Mutational analysis of a nanobody designed against SecB

The target is the protein-export protein SecB from Jannaschia sp.: MSDASANGDATEGAAPAAAQLPKMQILGQFIRDLSFENAAVQYGTATQGQPDIQVQVALDARKRTVDNQYDVIMKLKIESKTKDEDAPKSIFLIELEYGGVFLIENIAEQQLHPFLMIECPRMLFPFVRRIISDMTRDGGYPPLNLDQIDFVALYRQQIAARQAQQPVGTA

The starting design is a nanobody (VHH) of 117 residues: QLQLVESGGGLVQAGGSMRLSCAASGSIGDYYYGWHRQAPGKQRELVAAIFGGSTFYDDSVKGRFTISRDNTKNTVYLQMNSLKVEDTAVYYCARLIFGSPGNDDYWGQGTQVTVSS

Folding the sequences together gives this model.
């Protein structure tokens, strides 16, 4: 038993809660949807030289019913085509939806959505990069190793575009 | 396919109140929803957004507008109080998916709000 211990009183020196840093854990990851159309093999397309490869990226997020948990889905569309200026022919098409479940704590309300669109996809990208590389190799092509995506730039571009974007009508 | 339909717009005097509704054709879920507006001769701007329990407001409407969601009615609301003439615009509801140009955002057709002095 300690005679000299100060204990149990409310200290006025408690640090403000605003000093805590954001915390993130990846609770799980998954392929939500994956398709691979190997057009050159299916249709016998002659492929010479370097293909023209286009990559499109979309990011979607949902709050889960469990507090502080979120789904983040990275959607990729990758088209490889011949460089024939008059009639480019499809070589392959990959569509991937790759998701993660994130636990995020100590984050300011205004910073949550940018965090989900920047930091979370950054964490998922290495796995997506591996899947694309493996799929193209297994499709009979040189492995496609995606370049890094600047998610900060993507987010900023999308915020600016929404101020100028015209509404898309209902189908 | 998700469809969004805005309602509740109209003519209102300055200082008045109005509530806009954005009804979804299916479950809205806890995705990112925003109300945007486009005033005559101006670019469309995000006014308020809701994601999970978090909300965002443009500085020009903070304290006067409130965004909310009722998942049982598949509806997102915008309560507008202390309306000003400069709030006159077409108001659009959207479910936003961030991505490349030509992304998969879902937009309503808009509802006109006119604030008279």
């Amino acid at each position: 038993m300690s005679d000299a211990s100060a204990n149990g009183d409310a200290t006025e020196g408690a640090a403000p809660a605003a000093a805590q840093l954001p915390k993130m854990q990846i609770l799980g990851q998954f392929i939500r949807d994956l398709s691979f159309e190997n057009a050159a093999v299916q249709y016998g397309t002659a492929t010479q030289g370097q293909p023209d490869i286009q990559v499109q990226v979309a990011l979607d997020a949902r709050k889960r019913t469990v507090d502080n948990q979120y789904d983040v889905i990275m959607k990729l569309k990758i088209e490889s085509k011949t460089k024939d200026e008059d009639a480019p022919k499809s070589i392959f098409l990959i569509e991937l939806e790759y998701g993660g479940v994130f636990l995020i704590e100590n984050i300011a309300e205004q910073q949550l959505h940018p965090f989900l669109m920047i930091e979370c996809p950054r964490m998922l990208f290495p796995f997506v990069r591996r899947i694309i590389s493996d799929m193209t190799r297994d499709g009979g092509y040189p492995p496609l190793n995606l370049d890094q995506i600047d998610f900060v730039a993507l987010y900023r571009q999308q915020i600016a575009a929404r101020q100028a974007q015209q509404p898309v009508g209902t189908a | 396919q998700l469809q969004l339909v805005e309602s509740g717009g109209g003519l209102v005097q300055a200082g008045g109140s109005m509530r806009l509704s954005c009804a979804a054709s299916g479950s809205i879920g806890d995705y990112y929803y925003g109300w945007h507006r486009q005033a005559p001769g101006k670019q469309r701007e995000l006014v308020a957004a809701i994601f999970g329990g978090s909300t965002f407001y443009d500085d020009s409407v903070k304290g006067r507008f409130t965004i909310s969601r009722d998942n049982t009615k598949n509806t997102v609301y915008l309560q507008m109080n202390s309306l000003k003439v400069e709030d006159t615009a077409v108001y659009y509801c959207a479910r936003l998916i961030f991505g490349s140009p030509g992304n998969d955002d879902y937009w309503g057709q808009g509802t006109q709000v006119t604030v008279s002095s």

The site on SecB combines a stretch of strand with neighboring helices. The strand portion spans Q56 to K63 and includes the charged D60 and R62, with Y70 nearby. The helical portion comprises E109, Q110, L112, H113, L116 and M117, together with L154, Y155, Q158, I159, R162 and Q163, followed by A164 in a loop. Numbering is sequential along each chain and follows no antibody scheme. All structures and outcomes here are computed predictions, and none is an experimental measurement. Each mutant is made from and compared with the working design, the best sequence up to that point. Initially this is the starting design, which cannot be placed reliably on SecB.

D30E+S54G+S100I reduces predicted binding. These mutations lengthen an acidic side chain in CDR1, remove a hydroxyl-bearing one from CDR2 and put a branched hydrophobic residue in CDR3. Neither the mutant nor its parent has a dependable pose, so contacts cannot explain the loss.

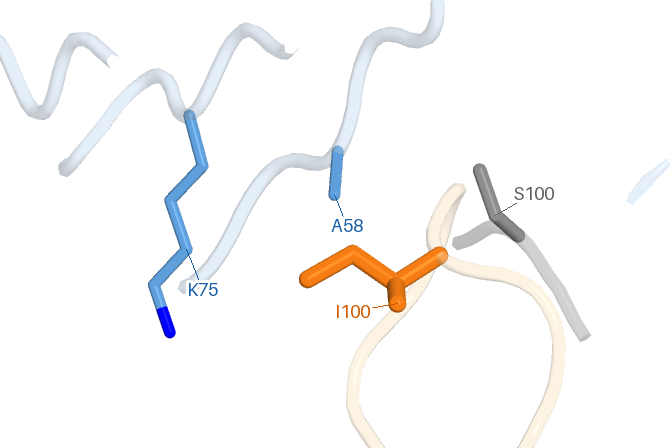
Binder mutation S100I near target A58 and K75, with the old binder overlaid on the new pose; in close-ups the old side chain is gray, the new one orange and target residues blue. These views use one predicted model apiece and draw its polar contacts as dashes; a bond that most other predictions lack is treated as absent in the text.

I97E+F98M+G99H gives a predicted loss of binding. In CDR3, a hydrophobic residue becomes acidic, an aromatic ring becomes a flexible thioether and a glycine gains a bulky side chain. The nanobody's placement remains uncertain, and the effects of the three mutations cannot be separated.

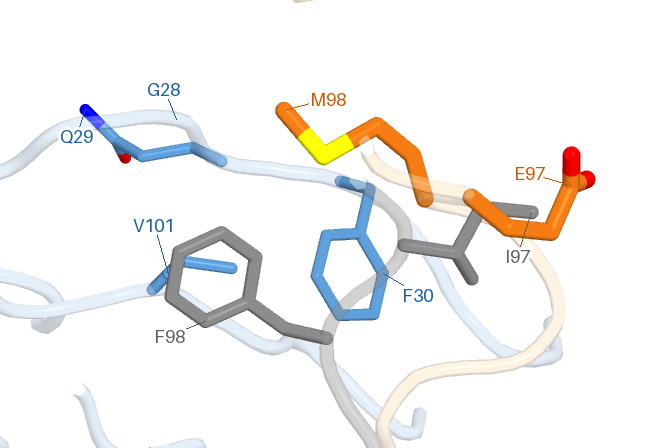
Binder mutations F98M and I97E with target G28, Q29, F30 and V101.

G52V is expected to reduce affinity. Valine adds bulk to CDR2 and restricts a backbone that glycine leaves flexible, but without a settled pose there is no structural account of the result. The starting sequence remains the working design.

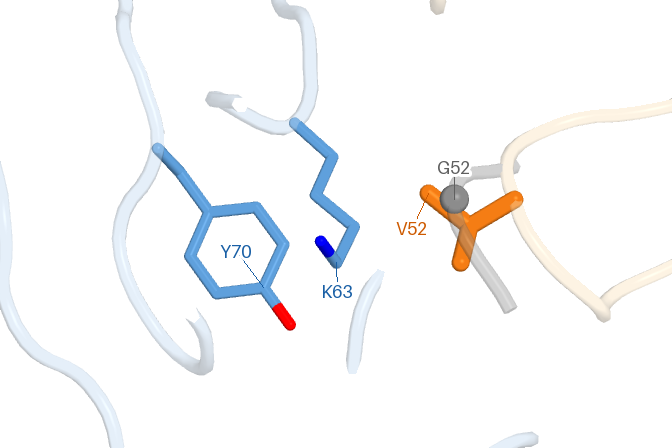
Binder mutation G52V with target K63 and Y70.

D30E+L96I+P101G produces a large predicted gain in binding, and the nanobody now adopts a defined pose. Binder E30 lies against target K63, and their backbones share a hydrogen bond. Binder I96 only grazes target D60 and R162, while G101 makes no persistent contact. Replacing proline with glycine may free CDR3 to align with the target strand, where binder F98 now pairs with the backbone of target L59. None of the mutations is tested alone, however, and D30E also appears in an earlier unfavorable mutant. All three are carried forward.

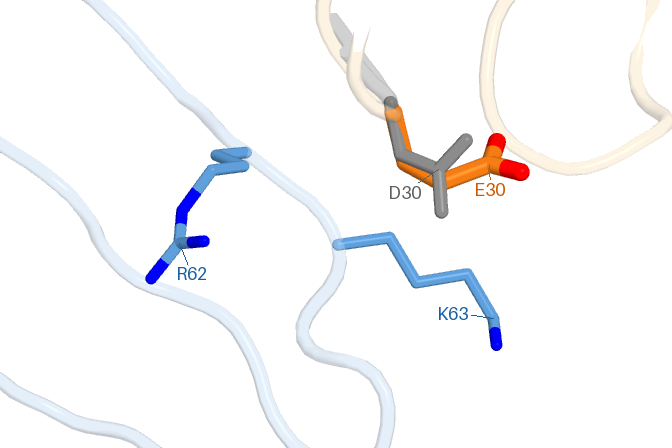
Binder mutation D30E with target R62 and K63.

With E30Y+Y31F+Y32S, predicted binding is essentially unchanged, although the pose shifts. Binder Y30 rests on target D60 and R62, the backbone bond to target K63 passes to binder G29, and binder S27 picks up target R62. Binder S32 keeps a hydrogen bond to target H113 but lacks the tyrosine's packing on A61, H113 and M117. Where binder Y31 meets only target R62, F31 reaches a broad patch that includes Y70, L112, H113 and L116. Meanwhile, binder F51 loses target R62, Y70 and L116. One phenyl ring appears to replace another on the same surface, which could explain the even outcome. The mutant is not retained.

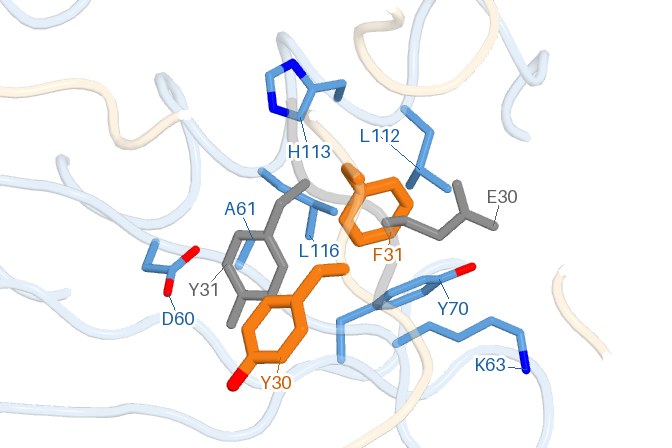
Binder mutations Y31F and E30Y with target D60, A61, K63, Y70, L112, H113 and L116.

F51L+D58H+R95Y greatly reduces predicted binding. In the working design, binder F51 covers target R62, Y70 and L116, and binder R95 forms a salt bridge with target D60, despite lying near the like charge of target K75. The mutant docks differently, with L51 against target P114, F115 and E119 and neither H58 nor Y95 engaged. Since binder D58 only brushes target Q163 beforehand, loss of the ring, the salt bridge or both is the likelier cause.

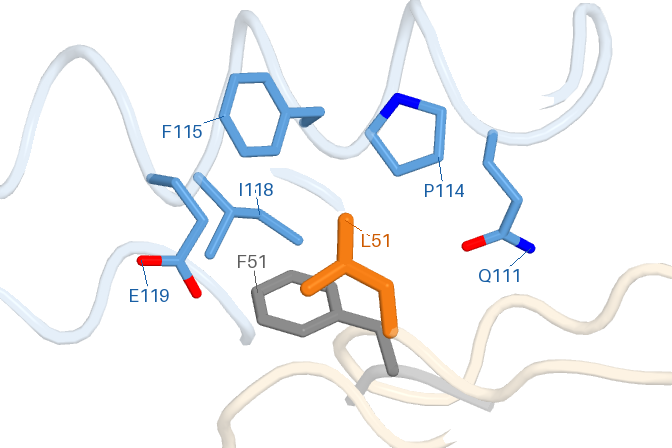
Binder mutation F51L with target Q111, P114, F115, I118 and E119.

F98I causes a large predicted loss of binding. In addition to its backbone bond with target L59, binder F98 sits against target H113 and M117, linking the strand and helical portions of the site. With isoleucine, no reliable pose remains. Hydrophobicity alone therefore seems insufficient, and the reach and flat face of the ring probably matter.

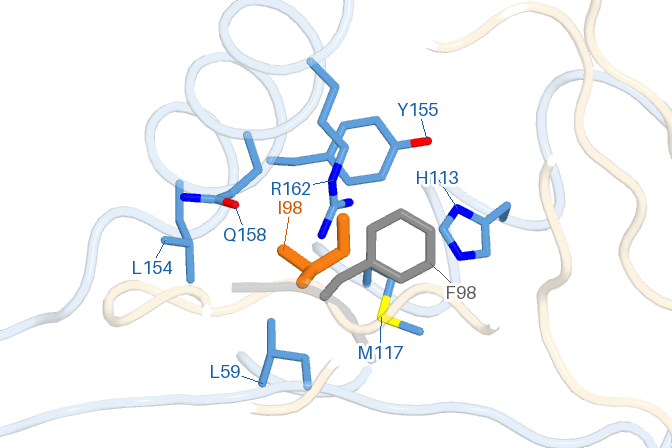
Binder mutation F98I with target L59, H113, M117, Y155, Q158 and R162.

S100L is expected to reduce affinity sharply. Binder S100 makes only glancing contact with target V57 and Q158, yet the leucine mutant cannot be placed with confidence. Those light contacts do not account for so large an effect, although a bigger side chain may be hard to accommodate in this arrangement of CDR3.

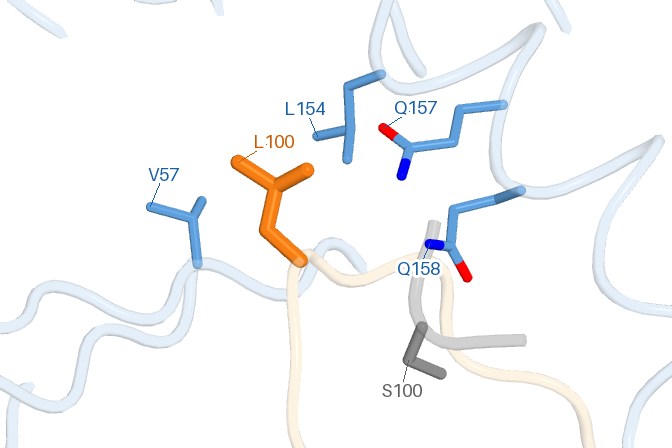
Binder mutation S100L with target V57, L154, Q157 and Q158.

For S100I, predicted binding is also greatly reduced, and the defined pose disappears. Isoleucine branches closer to the backbone than leucine does, but both replace a small polar residue beside target V57 with a bulky nonpolar one. The shared result suggests that this working design prefers serine's size or polarity.

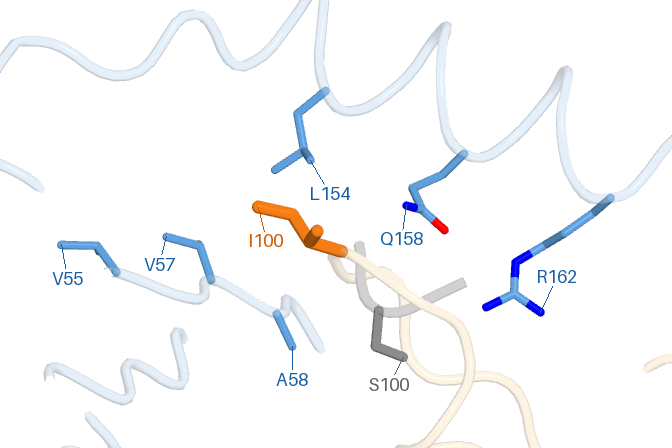
Binder mutation S100I with target V55, V57, A58, L154, Q158 and R162.

Y32I+S54G+F56Y leads to a large predicted loss of binding. Before mutation, binder Y32 contacts target A61, H113 and M117 and hydrogen bonds to H113, binder S54 lies against target E109, and binder F56 has no lasting contact. Afterward, the placement is unresolved. A poor fit of beta-branched isoleucine at position 32 is plausible, but this combination does not isolate it.

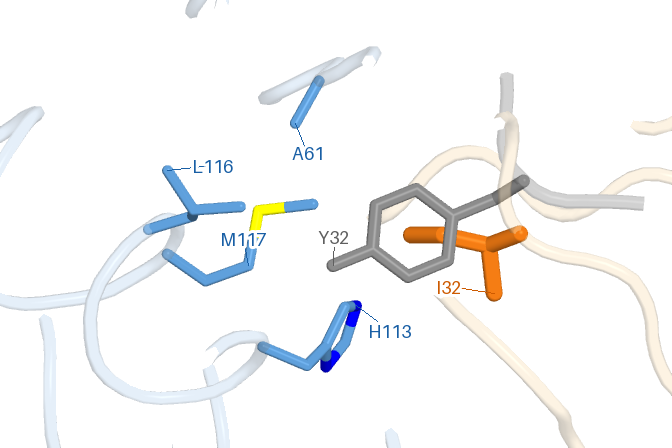
Binder mutation Y32I with target A61, H113, L116 and M117.

F56S+D58E+R95G strongly reduces predicted binding and leaves no dependable pose. Binder F56 and D58 have little or no contact in the working design, whereas R95 supplies the salt bridge to target D60. Both mutants lacking this arginine fare much worse, which points to a role for the charge pair, although each also carries other mutations.

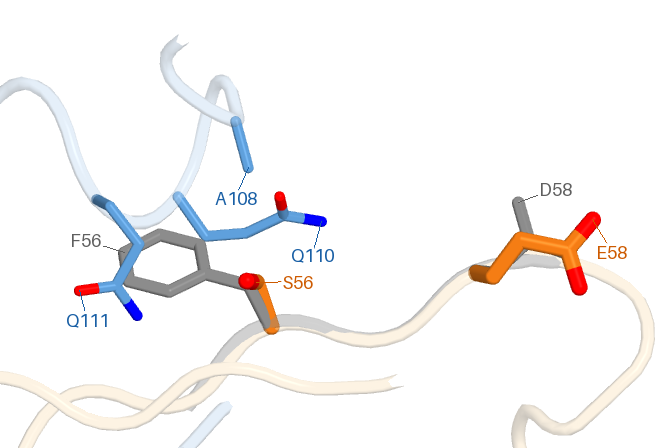
Binder mutations F56S and D58E with target A108, Q110 and Q111.

Y32L is expected to enhance affinity. The leucine still rests on target H113, but gives up the tyrosine's hydrogen bond and its contacts with target A61 and M117. The gains lie elsewhere: binder F51 now reaches target H113, binder I96 settles against target R162, and binder F98 meets target Y155. A smaller hydrophobic residue may let the surrounding side chains seat more closely, outweighing the lost bond. Y32L joins the working design.

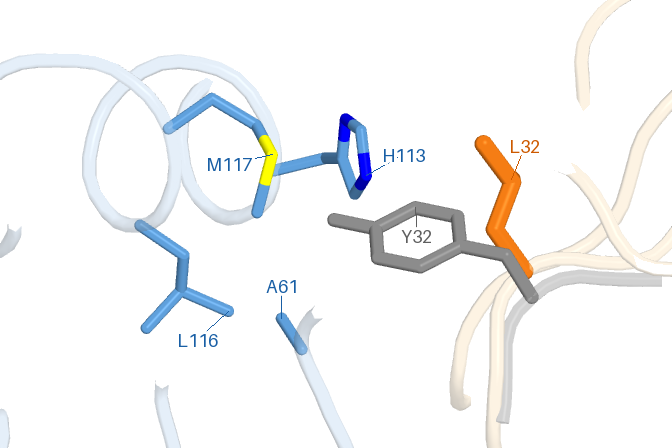
Binder mutation Y32L with target A61, H113, L116 and M117.

S100L, made on this new background, probably reduces predicted binding. Binder S100 now holds the backbone of target V57 through both its own backbone and its hydroxyl. Leucine preserves the backbone pairing and adds packing on target V57 and L154, but cannot make the side-chain bond, and binder L32 loses contact with target H113. The added nonpolar contact apparently does not repay these losses. Serine is kept, in agreement with the earlier substitutions here.

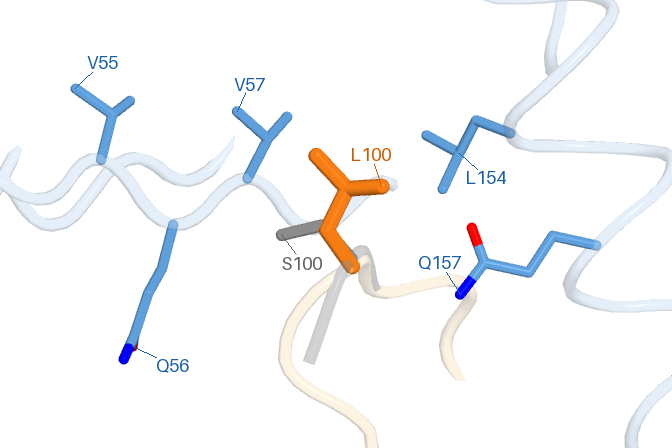
Binder mutation S100L with target V55, Q56, V57, L154 and Q157.

G102V leaves predicted binding about the same. Valine touches target R162, where glycine has no stable contact. Binder L32 and F56 also meet target M1, and binder T55 pairs with the backbone of target A4, though contacts with a probably flexible chain end deserve caution. In exchange, binder I97 loses its packing on target D60 and its backbone hydrogen bond to R162, and the binder S100 hydroxyl releases target V57. Gains and losses seem to cancel, and G102 stays.

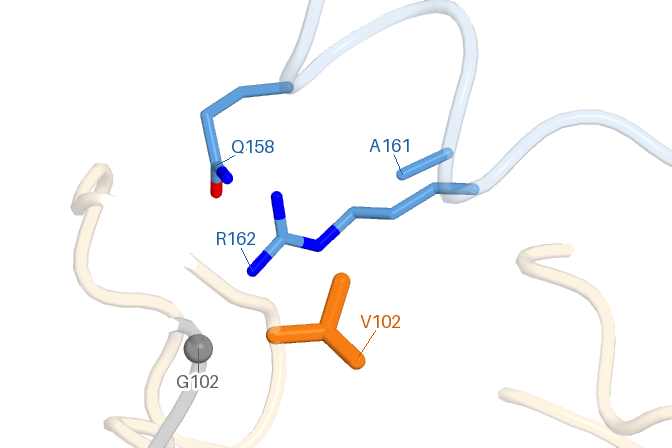
Binder mutation G102V with target Q158, A161 and R162.

F51S results in a large predicted loss of binding. The ring of binder F51 lies among target A61, R62, Y70, L112, H113 and L116, a largely nonpolar surface that serine is too small and polar to cover. The nanobody moves to another pose, in which S51 merely skims target L27 and G28. This single mutation supports the inference that F51 anchors the interface.

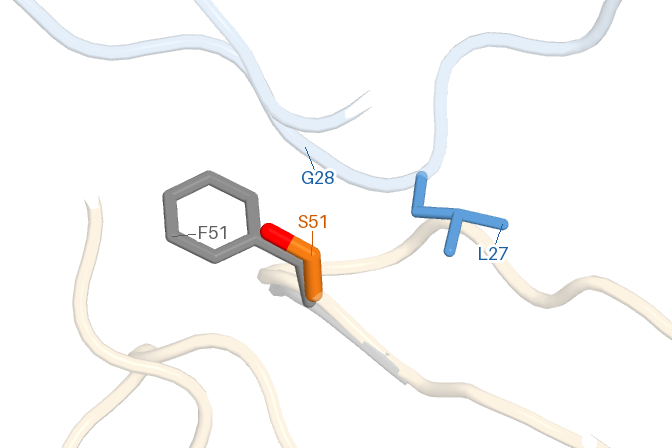
Binder mutation F51S with target L27 and G28.

With S54G, predicted binding is improved. Binder S54 leans on target E109 and hydrogen bonds to it through the backbone, whereas G54 has only marginal contact with target E109 and Q110. The adjacent binder T55 gains a backbone hydrogen bond to target Q110, while binder F98 loses contact with target M117. Glycine may permit a CDR2 turn that better suits this helix. Its presence in two earlier unfavorable mutants suggests that the benefit depends on background or can be masked by accompanying mutations. S54G is carried forward.

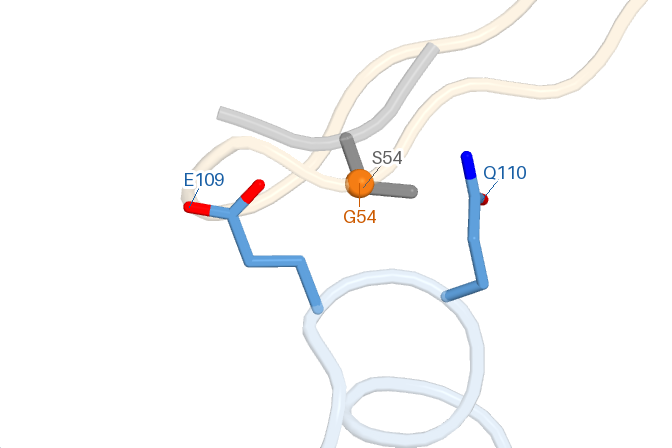
Binder mutation S54G with target E109 and Q110.

I28V+L32Y+D104Y is expected to reduce affinity greatly, and the mutant has no trustworthy pose. In the working design, binder I28 is not engaged, D104 only just reaches target A58, and L32 lies on target H113. Restoring tyrosine reverses a favorable mutation, but Y32 is compatible with a defined pose in an earlier working design. The other mutations or the G54 background may therefore contribute, and the contacts do not settle the question.

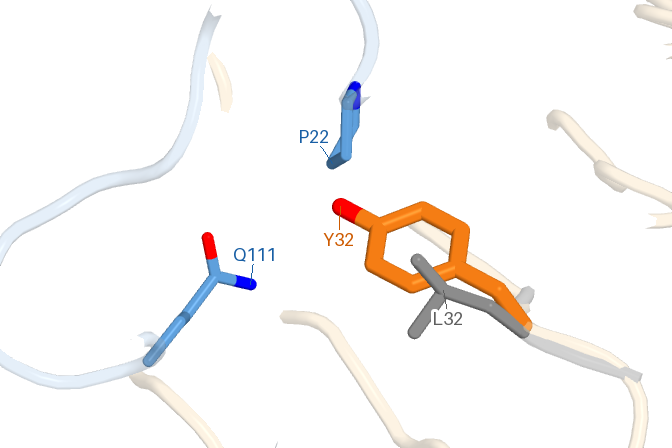
Binder mutation L32Y with target P22 and Q111.

The best design overall carries D30E+Y32L+S54G+L96I+P101G, with a confidently modelled interface and a large predicted gain in binding over the start. Its sequence is: QLQLVESGGGLVQAGGSMRLSCAASGSIGEYLYGWHRQAPGKQRELVAAIFGGGTFYDDSVKGRFTISRDNTKNTVYLQMNSLKVEDTAVYYCARIIFGSGGNDDYWGQGTQVTVSS

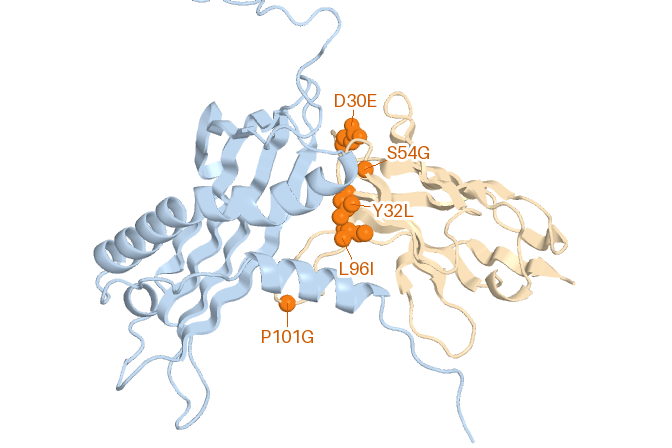
The whole final complex, with SecB in pale blue, the nanobody in pale orange and side chains that differ from the start as orange spheres.

The predictions favor a binder built around two aromatic anchors. Binder F51 covers the target patch formed by A61 to K63, Y70, L112, H113 and L116, while binder F98 lies among target H113, Y155, Q158, I159 and R162. Backbone hydrogen bonds secure the target strand, joining binder E30, F98 and S100 to target K63, L59 and V57, respectively. Complementary charges accompany these bonds, with binder R95 opposite target D60 and binder D105 opposite target R162. Binder L46, I96 and I97 also engage that arginine, and binder Y31 lies along target D60 to R62.

Around the anchors, the predictions favor modest side chains on the binder: leucine at 32 against target H113, glycine at 54 beside target E109 and Q110, and serine at 100, whose hydroxyl reaches the target backbone. Binder E30, I96 and G101 are supported only as a group. The predictions disfavor trading either anchor for the nonaromatic residues tried, placing a bulky hydrophobic residue at 100, and combinations that remove R95. Extra contacts bring no predicted advantage when they come at the expense of established anchor packing or the hydrogen bonds made by CDR3.